The surface this antibody Fv covered on its target, a DUF4286 domain-containing protein from Psychroflexus, took in a lysine-rich helix, a loop leading out of it and neighbouring beta strands.

Target sequence: MLIYNMTMNVDESIHLKWKQWLDESYIPSMLNTKKFSKALITQVMVNEEMGGITYSIQFTAPTESHLEAFQQVHKPKVESKFQQFKGKVVFFSSVLKVVSEH

Starting design: VH: QVQLLESGGKLVKPGGSLRLSCAASGFTFGNYAMIWIRQAPGKGLEWISYISSDSDQIIYADSLMGRFTISRDNAKNSLYLQMNSLRTEDTAVYYCARFGSLEIPGGGFVDTIDHWGQGTLVTVSS VL: DIVMTQSPLSLPVTPGEPASISCRSSQSLVGRMGINYLEWYLQKPGQSPQLLIYLVSNRYSGVPDRFSGSGSGTDFTLKISRVEAEDAGVYYCMQSLELPETFGGGTKVEIK

Here is the predicted structure of the unmutated complex.
Amino acid sequence: MLIYNMTMNVDESIHLKWKQWLDESYIPSMLNTKKFSKALITQVMVNEEMGGITYSIQFTAPTESHLEAFQQVHKPKVESKFQQFKGKVVFFSSVLKVVSEH
Amino acid sequence: QVQLLESGGKLVKPGGSLRLSCAASGFTFGNYAMIWIRQAPGKGLEWISYISSDSDQIIYADSLMGRFTISRDNAKNSLYLQMNSLRTEDTAVYYCARFGSLEIPGGGFVDTIDHWGQGTLVTVSS
Amino acid sequence: DIVMTQSPLSLPVTPGEPASISCRSSQSLVGRMGINYLEWYLQKPGQSPQLLIYLVSNRYSGVPDRFSGSGSGTDFTLKISRVEAEDAGVYYCMQSLELPETFGGGTKVEIK
């Protein structure tokens, strides 16, 4: 089981518009790929020196094949939607393997 | 490989209309935002219009004054530019281009124009 | 719209010599996290433009390491350490901070 983590640093000036887009467009688009079983949205509570608001959005992929299919087939389309936030949102992705839960 | 092929450029009279097409191949067209850019003879590049992958965001350069309409048909892998009320200053080579996401160090991503078509010449003259 | 200004307009260069092209913006290109949103394109004779450098200093795939970019804020530079015949063409800077993206007027590099 893998987690596709998307970290987004969001300019305060567009935070409300970005959050609405996240909830109404981005998250549904990611889940509708059928490559992720759930999404967890968290806010990083540490203020960054450069400002903005940082979120971690974690998508659970049941298998490596699901994540590979997402990256090959769906990722460019979903990411194309970031153009409306150009210069005001920066994002970073990482792939995490679930090692254990207690 | 990514290929973009513009067509429909020709000689038209001022006040006329013309529709440009851009045929895409070598990538999943419906996954990418697209852009029209023009270049007047011997001049630089001018941004014209942008359309998102699902057409839910469309932006025009202010200089067009509502005369041009961008559209796309993802089932046909095609981008269009409808040009109305043409003027001599609209004479240019028109390029379609793809707006791609590029990786940067640290796992971040940025978007920019990464592929251009060959261009199609529109001449507006009486 | 952000106005982009390039200099020089024309740059004749002897093969093997360095070249330097300047680009200035009417406002800062610094966005979130201190990123400067500037690209460089090359339009070879008879061809469409091609991406060379994105975000000031990152070479696009297949671009030789003789090309380098630098700068920040409103002042940016493209350098070619040793110009080759295939480097002839018009170089454009472009701001990618906001839509509409805007281009510099171009710098024509000619091989003497």

The heavy chain (HC) lay mainly along the helix, around target K77, S80 and K81, and reached strand residue F91. The light chain (LC) covered the loop at K86 and G87 and strand residues N9 and V90. Numbering runs sequentially along each chain, with no antibody scheme.

Every structure and effect on binding here was computed, and none was measured. Each variant was built on and compared with the incumbent, the best design up to that point.

## Variant 1: LC R32M

Against the starting design, LC R32M was predicted to bind about equally well. The CDR-L1 arginine had formed a salt bridge with target D11 and hydrogen bonds to N9 and the M50 and G51 backbone. Methionine lost these, but packed against N9, V10, D11, K88 and V90 and kept a backbone hydrogen bond to G87. The charge seemed dispensable. The starting design stayed.

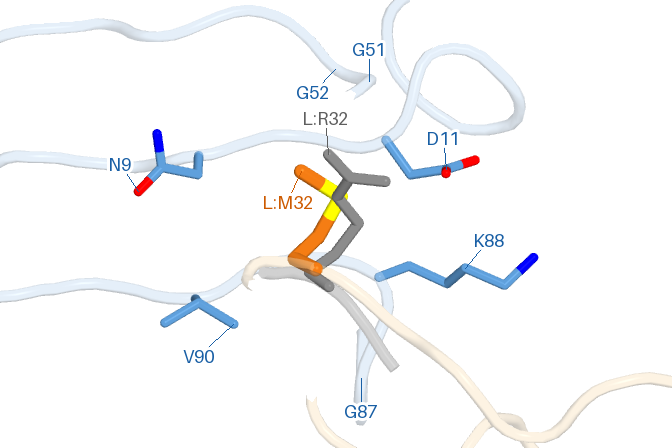
LC R32M near target N9, D11 and V90, with the old side chain gray, the new one orange and target residues blue. Here and below, any dashes link polar atoms that lie close in one sampled model; the text counts only contacts that most of the models share.

## Variant 2: HC G108S, LC R32Y and LC M33G

With HC G108S, LC R32Y and LC M33G applied, predicted binding weakened sharply. No reliable pose emerged. HC G108 had only grazed target F91 and F92, while LC M33 had packed against N9, V90 and F92. The blame could not be divided, and all three replacements were dropped.

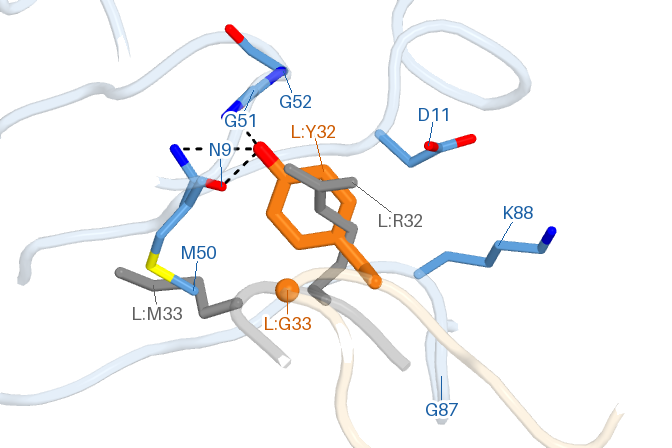
LC R32Y and M33G near target N9, D11 and G87.

## Variant 3: HC G30S, HC D111L and LC R32Y

Together, HC G30S, HC D111L and LC R32Y appeared to improve modelled binding. In CDR-H3, leucine kept the aspartate's backbone hydrogen bond to target K86 and added packing against E79, S80, F82 and Q83. The LC tyrosine spread across N9, V10, D11, G52, K88 and V90, while HC position 30 remained marginal. Broader packing plausibly helped, though no replacement was isolated. This became the incumbent.

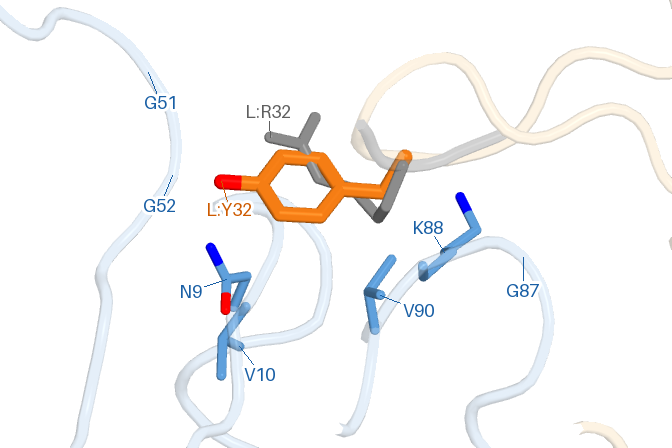
LC R32Y near target N9, V10, K88 and V90.

## Variant 4: HC D54T, LC Y32D and LC L97V

The computed result for HC D54T, LC Y32D and LC L97V was far worse than the incumbent's, with no dependable pose. Threonine could not reproduce HC D54's salt bridges to target K77 and K81, and the LC aspartate put a negative charge where tyrosine had lain against target D11. Either could have hurt. LC L97 had made little contact.

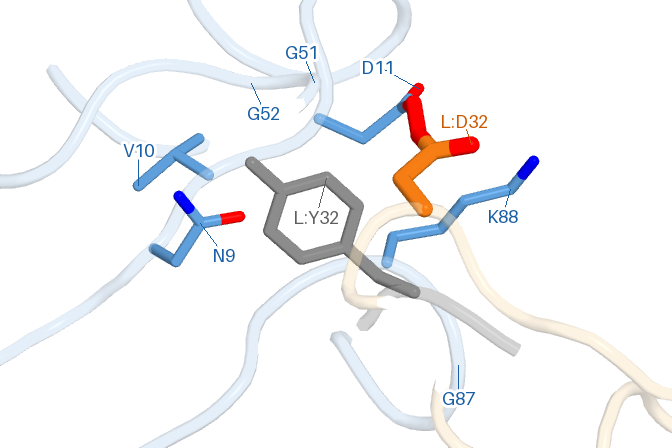
LC Y32D near target N9, D11 and K88.

## Variant 5: HC F109N

When HC F109N was applied, binding was expected to weaken. The CDR-H3 phenylalanine had packed against target E79, F82 and F91. Asparagine held only F91, through packing and a backbone hydrogen bond, and nearby HC G107 lost its backbone bond to target S93. A small amide probably filled this aromatic patch poorly, and phenylalanine stayed.

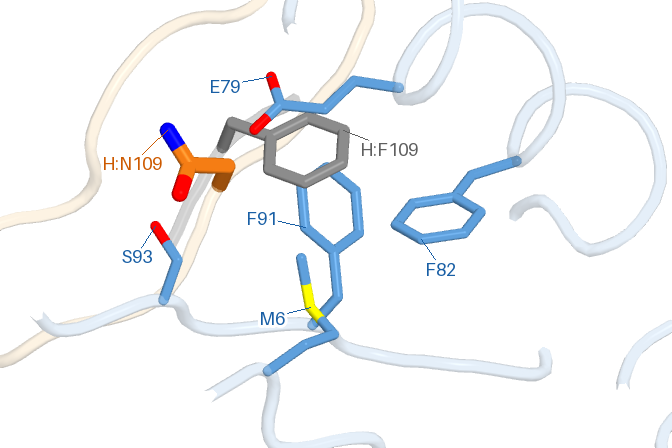
HC F109N near target E79, F82 and F91.

## Variant 6: HC S53A and LC S96L

HC S53A with LC S96L appeared to impair predicted binding. Alanine lacked the hydroxyl that had hydrogen-bonded to target S80. Leucine packed against target K86 but lost the backbone hydrogen bond there, and LC Y37 stopped packing on that lysine. Either polar loss might have been responsible, and both serines were retained.

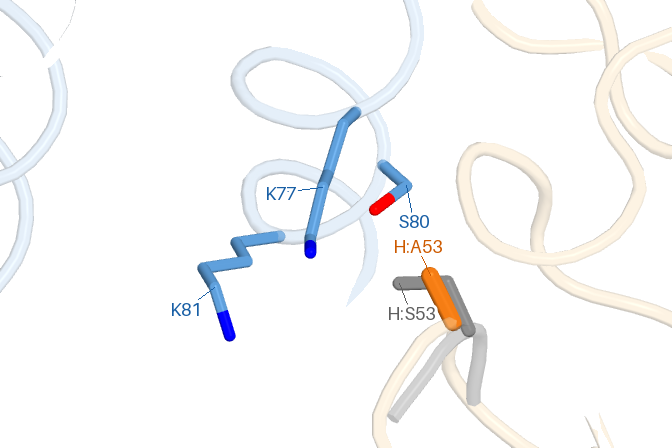
HC S53A near target K77, S80 and K81.

## Variant 7: HC D54N, HC G107P and LC Y37L

Relative to the incumbent, HC D54N, HC G107P and LC Y37L scored far worse, and the complex could not be modelled with confidence. Asparagine removed the charge facing target K77 and K81. Proline, rigid and lacking a backbone NH, may have disrupted the pairing with target S93. Leucine replaced a ring that had rested on target K86 and G87. Each was a plausible cause.

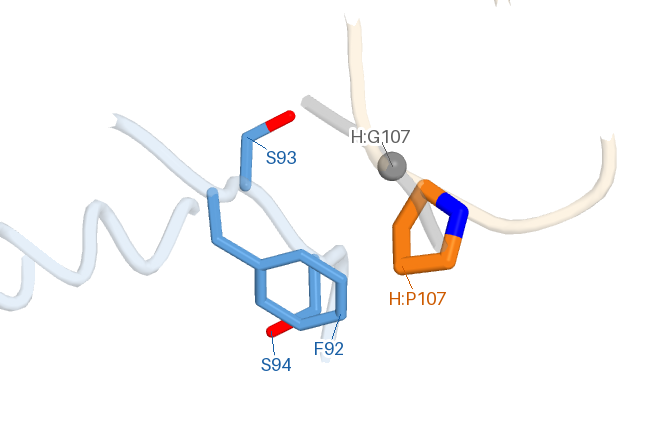
HC G107P near target F92, S93 and S94.

## Variant 8: HC F109Y

With HC F109Y alone, predicted binding fell steeply, leaving no trustworthy pose. Tyrosine added just a hydroxyl to the ring that had packed against target E79, F82 and F91. The site may have had no room or partner for a polar group at the ring's tip, so the incumbent held.

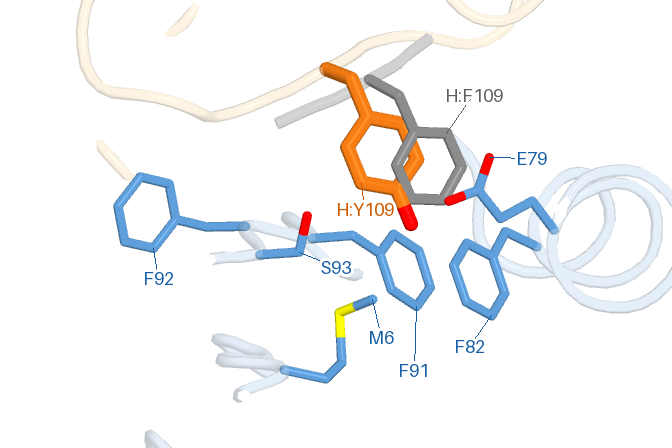
HC F109Y near target M6, E79, F82 and F91.

## Variant 9: LC Y37R

LC Y37R appeared to impair modelled binding severely, and no convincing pose was found. The CDR-L1 tyrosine had lain against target K86 and G87. Arginine removed that flat ring and brought a positive charge toward a lysine, either of which could explain the result. Tyrosine remained.

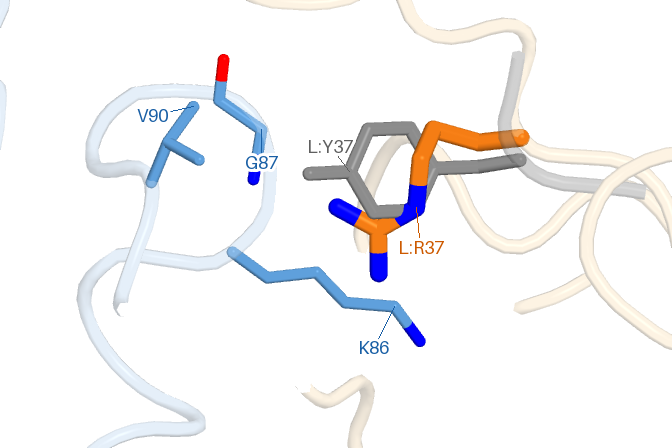
LC Y37R near target K86, G87 and V90.

## Variant 10: HC F99E and HC G108L

Set against the incumbent, HC F99E with HC G108L was predicted to bind better. Leucine packed against target F92, which glycine had only brushed. Glutamate, like the phenylalanine before it, scarcely reached target Q83 and K86. Elsewhere, LC L99 gained packing on target Q83 and HC L111 lost it on S80. The contacts did not settle which replacement helped, and both entered the new incumbent.

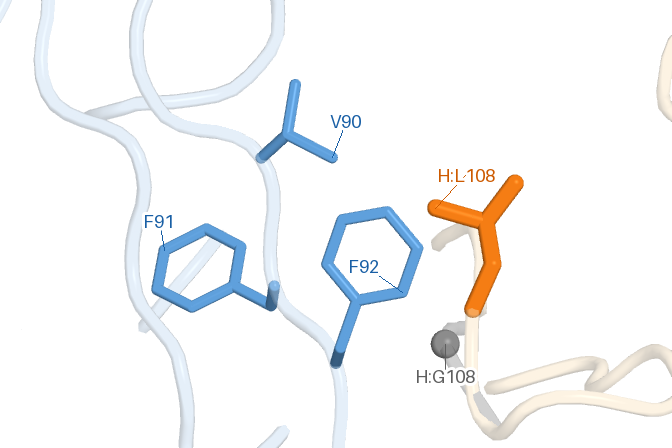
HC G108L near target V90, F91 and F92.

## Variant 11: HC F109Y and LC I35G

Once HC F109Y and LC I35G were applied, predicted binding was much weaker, without a reliable pose. The phenylalanine had by now also been touching target M6, and the isoleucine had packed against target V90. Tyrosine had already caused a similar drop alone, so this said little about the glycine. Neither was kept.

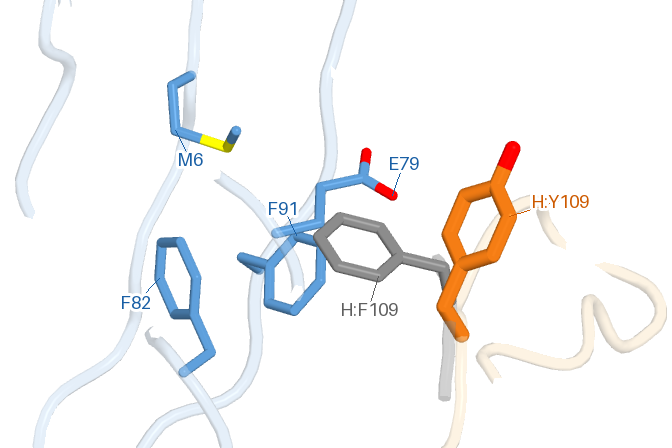
HC F109Y near target M6, E79, F82 and F91.

## Variant 12: HC Y50H and HC S53Y

HC Y50H with HC S53Y appeared to impair computed binding heavily. Histidine still packed against target Q83. The new tyrosine traded serine's hydrogen bond to target S80 for packing on K77, S80 and K81. HC E103 gained a salt bridge to target K75, but HC D54 lost its bridge to K77. The ring may have crowded CDR-H2 against the helix, though histidine could have contributed. Both were discarded.

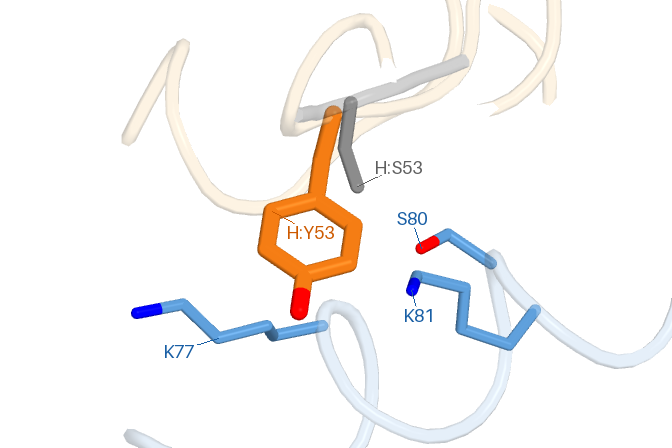
HC S53Y near target K77, S80 and K81.

## Variant 13: HC E99V

Compared with the incumbent, HC E99V came out equivalent in predicted binding. Glutamate had been at the fringe of target Q83 and K86, and valine merely skimmed Q83. The negative charge therefore seemed unimportant, though glutamate stayed by default.

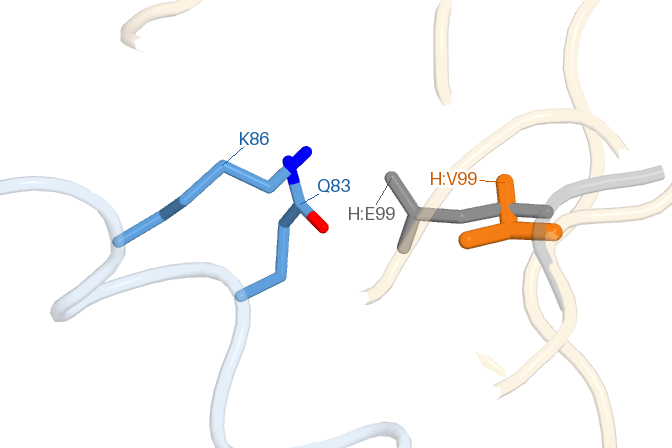
HC E99V near target Q83 and K86.

## Variant 14: LC M33G

When LC M33G was applied, binding was expected to strengthen. Methionine had packed against target N9 and V90, whereas glycine hardly touched M50 and V90, and HC L111 regained packing on target S80. The contacts did not readily explain the gain, but glycine may have let CDR-L1 settle more easily. This became the incumbent. With LC R32Y and M33G now both accepted, suspicion for variant 2 shifted toward HC G108S, although the background differed.

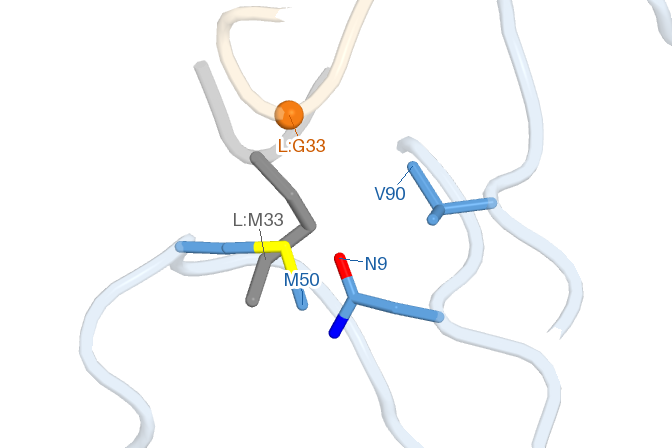
LC M33G near target N9, M50 and V90.

## Variant 15: HC S101F

HC S101F appeared to damage predicted binding badly, with no credible pose. The CDR-H3 serine had both packed against and hydrogen-bonded to target E79. Phenylalanine could not make that bond and was probably too bulky so close to the helix, so serine remained.

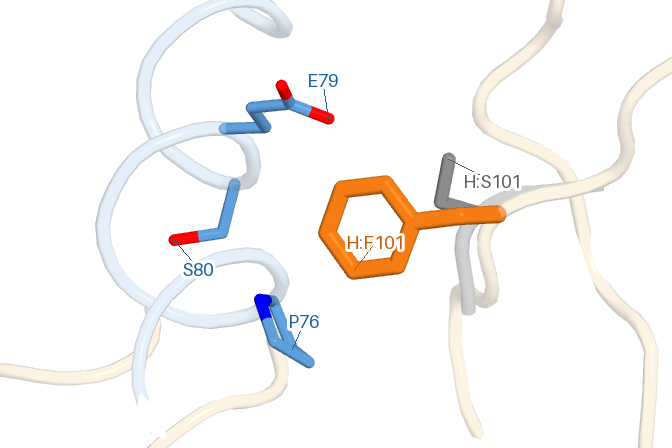
HC S101F near target P76, E79 and S80.

## Variant 16: HC F109H and LC L99M

In the computed comparison, HC F109H with LC L99M was level with the incumbent. Histidine gave up packing on target M6, E79 and F82, lying instead along F91, F92 and S93, with hydrogen bonds to S93 and the F91 backbone. Methionine packed on target Q83 as leucine had. The new strand contacts may have offset the losses, but the incumbent stood.

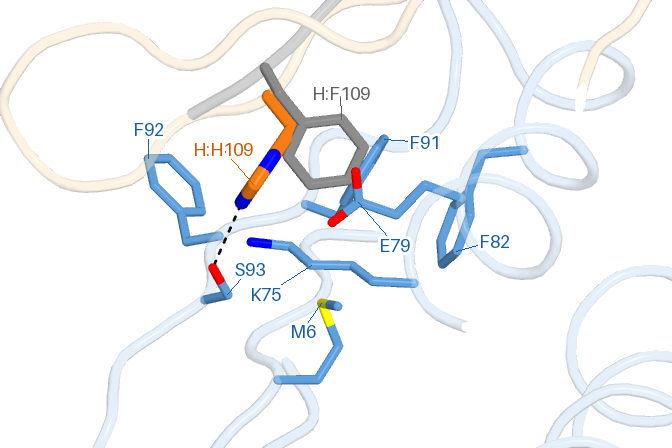
HC F109H near target F82, F91, F92 and S93.

## Variant 17: HC L108G

With HC L108G restoring the original glycine, predicted binding strengthened. Packing on target F92 disappeared, as did HC F109's contact with M6. However, HC G107 gained a backbone hydrogen bond to target S93, HC L111 packed on E79, and LC Y32 reached V89. Glycine may have let CDR-H3 fit the strand better. The reversion was kept, and it hinted that variant 10 owed its gain to replacing HC F99.

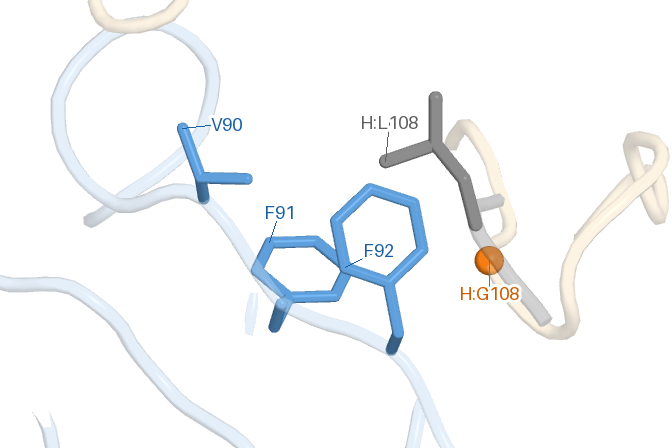
HC L108G near target V90, F91 and F92.

## What the predictions favored

Variant 17 was the best overall, with a confidently modelled interface and far better predicted binding than the start. It carried HC G30S, F99E and D111L, and LC R32Y and M33G.

Final design: VH: QVQLLESGGKLVKPGGSLRLSCAASGFTFSNYAMIWIRQAPGKGLEWISYISSDSDQIIYADSLMGRFTISRDNAKNSLYLQMNSLRTEDTAVYYCAREGSLEIPGGGFVLTIDHWGQGTLVTVSS VL: DIVMTQSPLSLPVTPGEPASISCRSSQSLVGYGGINYLEWYLQKPGQSPQLLIYLVSNRYSGVPDRFSGSGSGTDFTLKISRVEAEDAGVYYCMQSLELPETFGGGTKVEIK

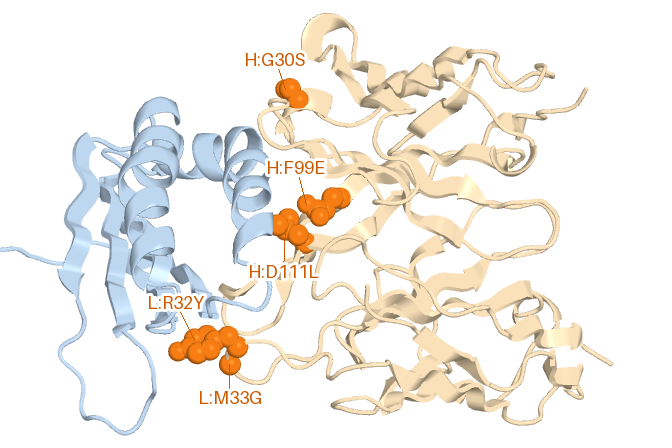
The whole final complex, with the target pale blue, the binder pale orange and side chains that differ from the start as orange spheres.

Along the target helix, the predictions favored acidic HC D54 and D56 facing K77 and K81, small hydroxyl side chains at HC 53 and 101, and leucine at HC 111 against E79 through Q83. The evidence for HC 53, 54 and 111 came from combined replacements, and D56 was never varied.

The target's F82 and F91 patch suited phenylalanine at HC 109, with histidine a possible alternative. Glycines at HC 107 and 108 accompanied backbone pairing with target S93. On the LC, the favored arrangement was a broad, uncharged side chain at 32 over target N9 to D11 and V90, glycine at 33, and tyrosine at 37 against K86 and G87, with LC S96 and E101 also holding K86.

The clearest things to avoid, each predicted to weaken binding on its own, were tyrosine or asparagine at HC 109, phenylalanine at HC 101 and arginine at LC 37. Extra contact was no guarantee of a gain either, since glycine outranked leucine at HC 108 and methionine at LC 33.